# Shaping a minibinder against a Phytoplasma NifU-domain protein

The target is a Phytoplasma protein containing a NifU N-terminal domain, a fold associated with iron-sulfur cluster assembly. The site is largely helical and mixes hydrophobic side chains with charged ones. Every structure and binding effect described here is computed, and none is measured.

Target sequence: MKIDELYRKIILDNYHNPFNKGLLFNEKEKKYLILEAKNIFCNEFIKIQIFFNQDNILDIRYETEGCVILTASASLMSFFLKKIDLDLCISKIDNFLKMVKNQKFDSEKIDKDLYSFKNISFFPSKIHCVAMPWKLTSKIIKKYIKINLKNF

Starting minibinder, 72 residues: QIVFKDTNEFEFYIEMRIFELQQREDELSDEEKSNLAILLGVAAYLQKASPAERERVKQLFQQNPELNAILQ

The two are predicted to dock like this:
Amino acid sequence: MKIDELYRKIILDNYHNPFNKGLLFNEKEKKYLILEAKNIFCNEFIKIQIFFNQDNILDIRYETEGCVILTASASLMSFFLKKIDLDLCISKIDNFLKMVKNQKFDSEKIDKDLYSFKNISFFPSKIHCVAMPWKLTSKIIKKYIKINLKNF
Amino acid sequence: QIVFKDTNEFEFYIEMRIFELQQREDELSDEEKSNLAILLGVAAYLQKASPAERERVKQLFQQNPELNAILQ
Repeated sequence: MKIDELYRKIILDNYHNPFNKGLLFNEKEKKYLILEAKNIFCNEFIKIQIFFNQDNILDIRYETEGCVILTASASLMSFFLKKIDLDLCISKIDNFLKMVKNQKFDSEKIDKDLYSFKNISFFPSKIHCVAMPWKLTSKIIKKYIKINLKNF
Repeated sequence: QIVFKDTNEFEFYIEMRIFELQQREDELSDEEKSNLAILLGVAAYLQKASPAERERVKQLFQQNPELNAILQ
């Protein structure tokens, strides 16, 4: 019960004061890879812009429409994936998605605040909201790697 | 007394309270069973509600201490 209150607070804090929320427009967005996703059944929307160097994410920005959980997931994701190696990003995304789907995962590799989403995974209607930013980011990373596949 | 930033936050509290009660549904008091029934009805209403209707329900829960307590 008290730990659930802490996780609820972490989610609400990331909804109230999200990391990296806000899209770039016009000429500023041209150096970014961009994808969006929509859940038509829930009227949920996310758009993600990522600027890469060869090794990592330099900047990640997003905009969301929908539930608190969608925004909180995108906020924490954007915080934890910046400035780490892309192979590690993919590994972290895969491990996080296993956790929220109630699959076998490596608990030692889940950052503390991200563990807030574990209990929400028992609420099946919210699994899509939690997963949406991570799945979309994985697609953008894979697109970047494919475009820049001369040494991989 | 919980104060909600917006209707998305209000709905988050509704959904989380429903989930918390449903996890121990066989152990609920009569009051908790009544609260769960109220929350399920509110959630069903909110699924089809207009923005103005969502705001109105949020204000009812914010301003009525008995309703607000259901979410605590």

The binder lays its first helix across the site. The early part of that helix faces target L12, Y15 and H16, the middle meets R8, I11, V68 and I69, and the later part reaches I120, F122 and F123. Each variant makes one swap in the current lead, initially the starting design, and is compared with it.

## The early and middle turns of helix 1

Under Y13H, the predicted interface becomes neither stronger nor weaker. The binder's tyrosine rests against target R8 and L12, whereas the smaller histidine only grazes L12. Elsewhere, binder M16 picks up R8 and binder F19 loses target F122. The new M16 contact may compensate for the smaller ring, but the lead keeps its tyrosine.

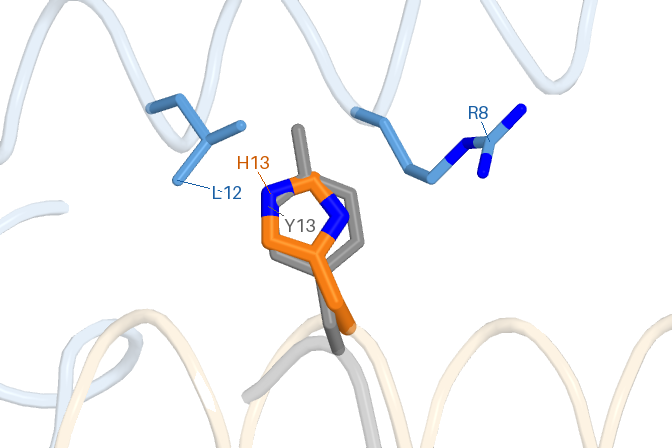
Y13H beside target R8 and L12, with the old side chain in gray, the new one in orange and target residues in blue. Here and below, any dashes link polar atoms that lie close in one sampled model; the text goes by what most predictions agree on, which may be fewer bonds.

E9W is predicted to be unfavorable for binding. The glutamate lies against target L12 and hydrogen-bonds to target H16. With tryptophan there is no reliable pose to inspect, so I can only suggest that the large, rigid indole is hard to accommodate here.

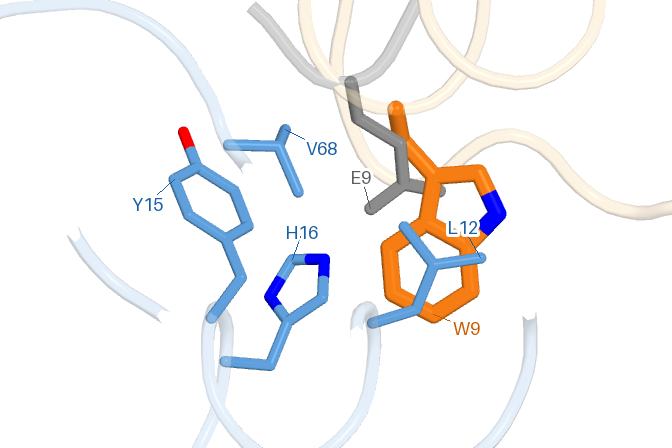
E9W with target L12, Y15, H16 and V68.

Modelled for its effect on binding, N8K neither helps nor hurts. The binder's asparagine hydrogen-bonds to the backbone of target G66. Lysine preserves that bond, leans on target Y15 and G66, and forms a salt bridge with target E65. The richer contacts bring no gain, perhaps because ordering and desolvating a flexible lysine costs what it earns. N8 stays.

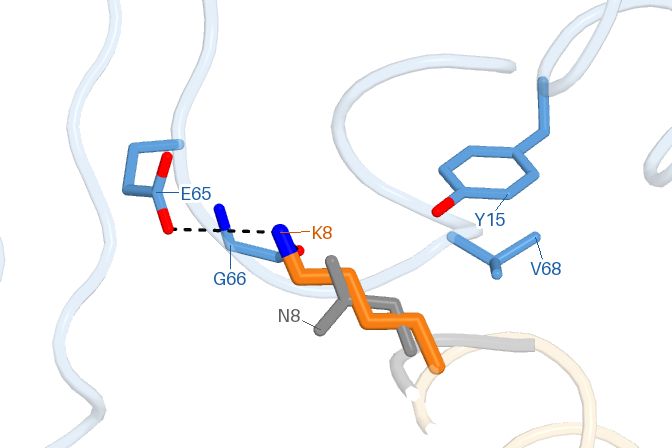
N8K with target Y15, E65, G66 and V68.

For M16D, predicted affinity declines from the current lead. The methionine packs against target I120, and the aspartate variant cannot be placed with confidence. A short, charged side chain is probably a poor substitute next to an isoleucine, since it offers little greasy surface and prefers to stay hydrated.

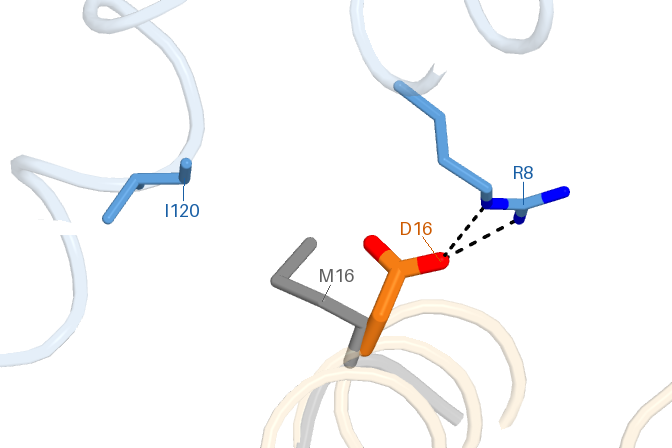
M16D with target R8 and I120.

Swapping in F12I is expected to leave a far weaker binder. The phenylalanine nestles among target R8, I11, L12, V68 and I69, bridging separate stretches of the target chain. Isoleucine gives no trustworthy pose. It is still hydrophobic, so the likely problem is shape: a short, branched side chain cannot span what the flat ring covers.

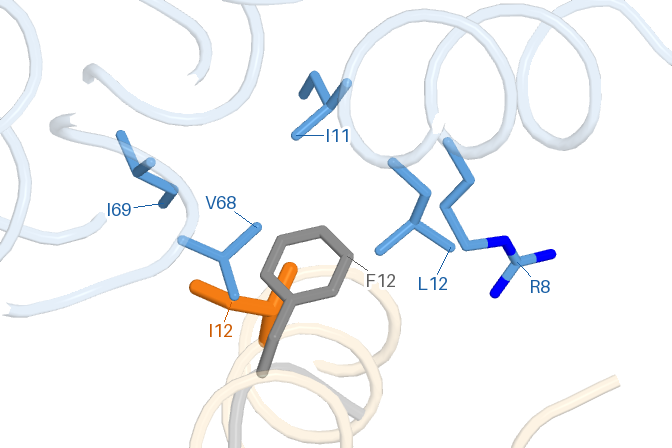
F12I with target R8, I11, L12, V68 and I69.

## The two ends of the helical contact

With F19I, the current lead is outperformed by a wide margin in the prediction. The phenylalanine touches just target F122 and F123, while isoleucine keeps both and also reaches N119 and I120. Nearby, binder M16 gains target I11 and binder I18 gains F123.

There are apparent costs: binder R17 comes close to the like-charged target R8, binder D6 stops packing on target Y15, and binder N8 loses its bond to G66. My reading is that the compact side chain lets the helix settle more snugly against the hydrophobic surface, outweighing these losses. I19 is carried forward.

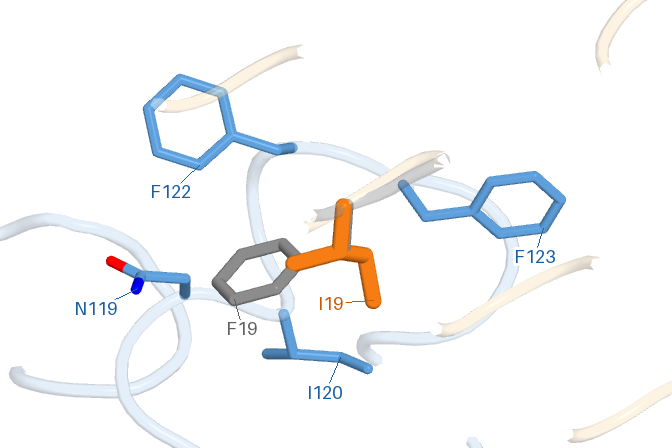
F19I with target N119, I120, F122 and F123, the old binder superimposed on the new pose.

Under E9V, the modelled interface becomes stronger. Valine gives up the glutamate's hydrogen bond to target H16, keeps the contact with L12 and adds one with Y15. Taken with the tryptophan result, this suggests that the spot suits a small nonpolar group, and that an exposed hydrogen bond can be worth less than a close fit. The current lead now carries both V9 and I19.

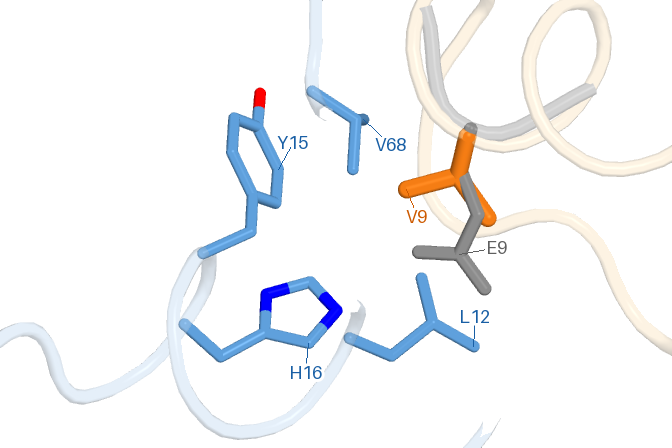
E9V with target L12, Y15, H16 and V68.

## The charged flanks and their neighbors

E15A is computed to be unfavorable for binding. The glutamate lies against target F123 and K126 and forms a salt bridge with the lysine. Alanine still touches both but cannot pair with the charge, and binder I19 also slips off target F122. The carboxylate therefore seems to contribute something that contact alone does not.

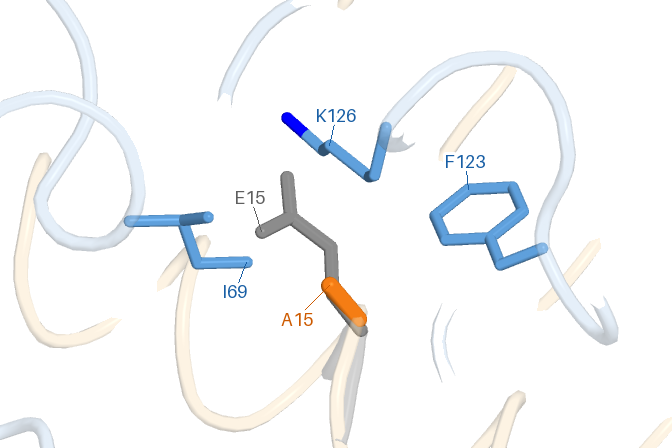
E15A with target I69, F123 and K126.

When L71Q is modelled, it hurts binding badly. This binder residue is in helix 4, and its backbone hydrogen-bonds to target R8. With glutamine, only a glancing contact remains, and I19 again loses F122. Any residue could offer that backbone bond, so the effect is presumably indirect: leucine may hold the binder's final helix in position, though the contacts do not establish this.

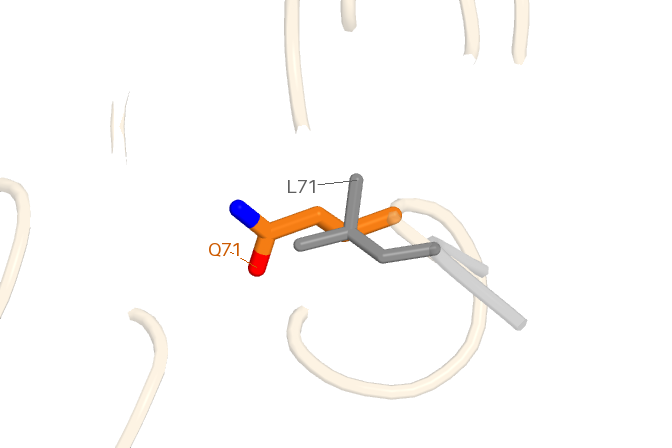
L71Q, with no target residue close enough to be drawn.

For Y13W, computed affinity falls below that of the current lead. Tryptophan packs against target R8 and L12 just as tyrosine does, but the backbone bond from binder L71 to R8 disappears. The bigger ring may disturb the arrangement around that arginine. Since histidine was tolerated in the starting design, extra bulk looks like the greater risk at this position.

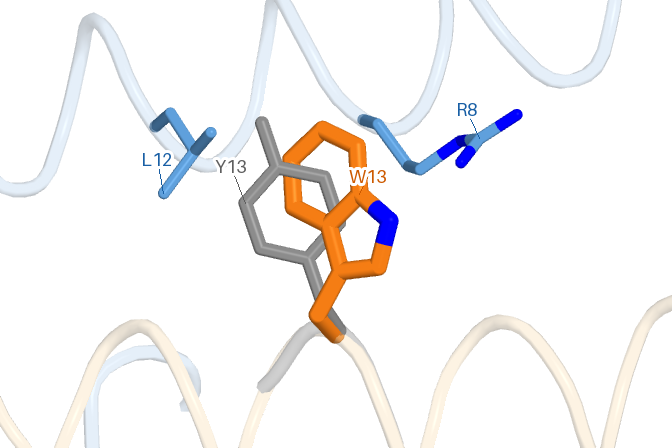
Y13W with target R8 and L12.

## The later turns of helix 1

Swapping in I19Y gives a much weaker binder in the model. Tyrosine retains target N119, F122 and F123 but loses I120, and the M16–I11 and I18–F123 contacts that arrived with isoleucine vanish. Binder R17 moves away from R8, and at the other end binder K5 touches target H16 while binder D6 and N8 engage Y15.

This largely reverses the earlier shift. Both aromatic residues at position 19 miss I120, which suggests that a ring props the helix away from its preferred seat.

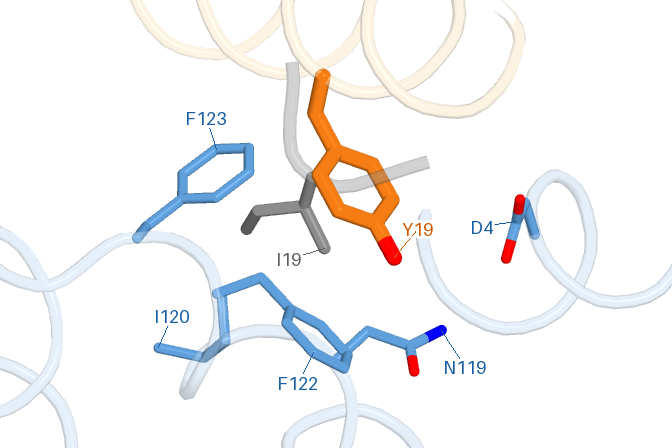
I19Y with target D4, N119, I120, F122 and F123.

If E20S goes in, the current lead remains by far the better predicted binder. The glutamate forms a salt bridge with target R8, although it also sits against the like-charged target D4. Serine replaces that awkward pairing with a hydrogen bond to D4, and the R17–R8 clash of charges goes too. But the salt bridge is lost, as is the I19–F122 contact, and those losses appear to dominate.

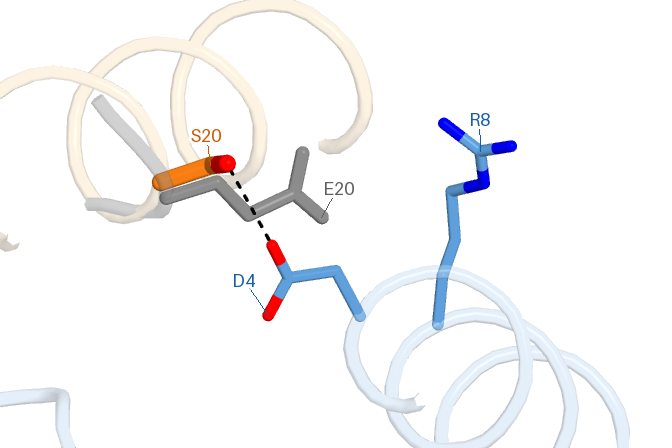
E20S with target D4 and R8.

Under E20Y, the computed interface becomes much weaker. Tyrosine packs on target D4 but makes no salt bridge to R8. A small neutral residue and a large one both fare poorly, which points to the negative charge as the important feature of position 20.

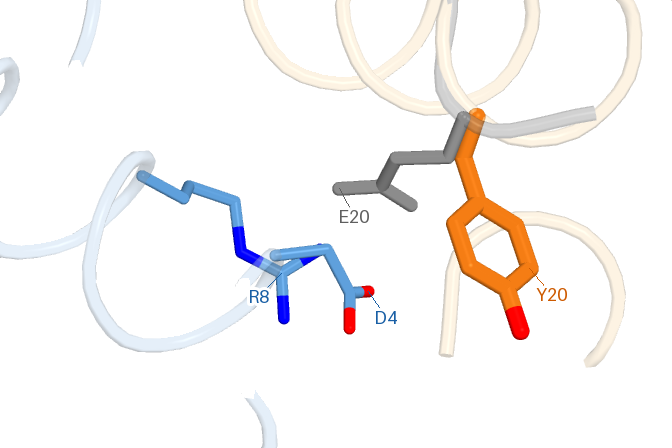
E20Y with target D4 and R8.

Q23W is predicted to be strongly unfavorable. The glutamine hydrogen-bonds to target N119 and rests on F122, while tryptophan keeps only the F122 contact. Binder M16 shifts from target R8 and I11 to Y7 and I120, binder I18 leaves F123, and binder K5 gains H16. The indole seems both to cost a polar bond and to displace the helix.

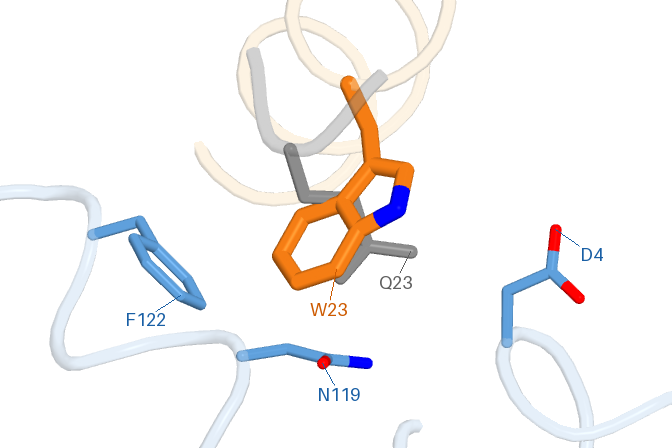
Q23W with target D4, N119 and F122.

In the calculation, Q22N neither helps nor hurts binding. Like glutamine, asparagine packs against target F122. It adds a hydrogen bond to that residue's backbone, and binder Q23 gains packing on N119. These additions may be too exposed to count for much, and the lead keeps Q22.

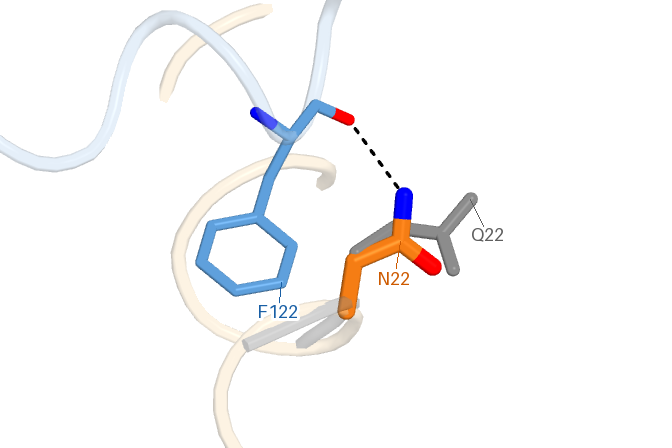
Q22N with target F122.

For Q22E, predicted affinity drops relative to the current lead. Glutamate touches target F122 just as glutamine does, so the contacts do not explain the decline. Since both neutral amides are tolerated, a negative charge beside the aromatic ring is a plausible cause.

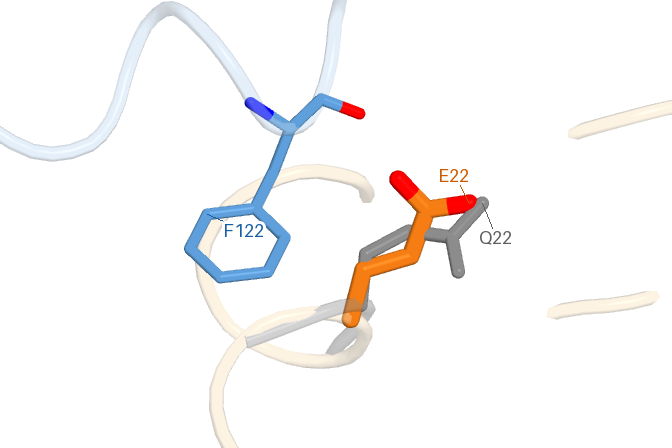
Q22E with target F122.

## The assembled interface

The best design overall combines F19I and E9V. It is predicted to bind far better than the starting design, and its interface is modelled with confidence.

Final sequence: QIVFKDTNVFEFYIEMRIIELQQREDELSDEEKSNLAILLGVAAYLQKASPAERERVKQLFQQNPELNAILQ

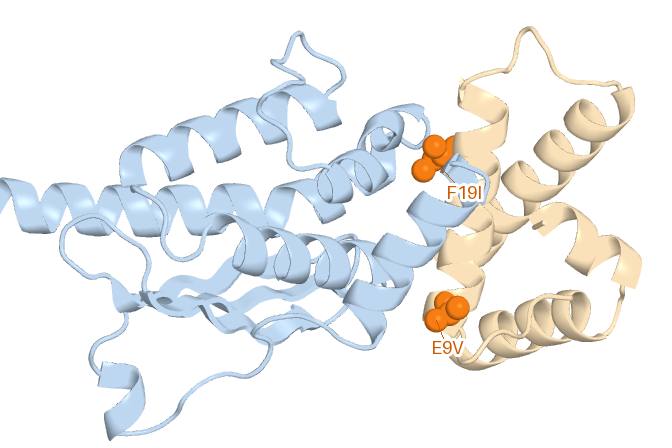
The whole final complex, with the target in pale blue, the binder in pale orange and the side chains that differ from the start as orange spheres.

The predictions favor a helix with a hydrophobic stripe whose side chains are matched in size to the target. Binder position 12 wants its phenylalanine ring among target I11, L12, V68 and I69, while position 19 wants a compact isoleucine against target I120, F122 and F123. A small valine at 9 and a nonpolar methionine at 16 complete the stripe.

Along the flanks, the models favor binder glutamates at 15 and 20, paired with target K126 and R8. They also favor glutamine at 23 for target N119, a neutral amide at 22, and leucine at 71, whose backbone meets R8. They argue against tryptophan at 9, 13 or 23, aromatic rings at 19, trading the ring at 12 for isoleucine, acids at 16 or 22, and giving up either flanking salt bridge.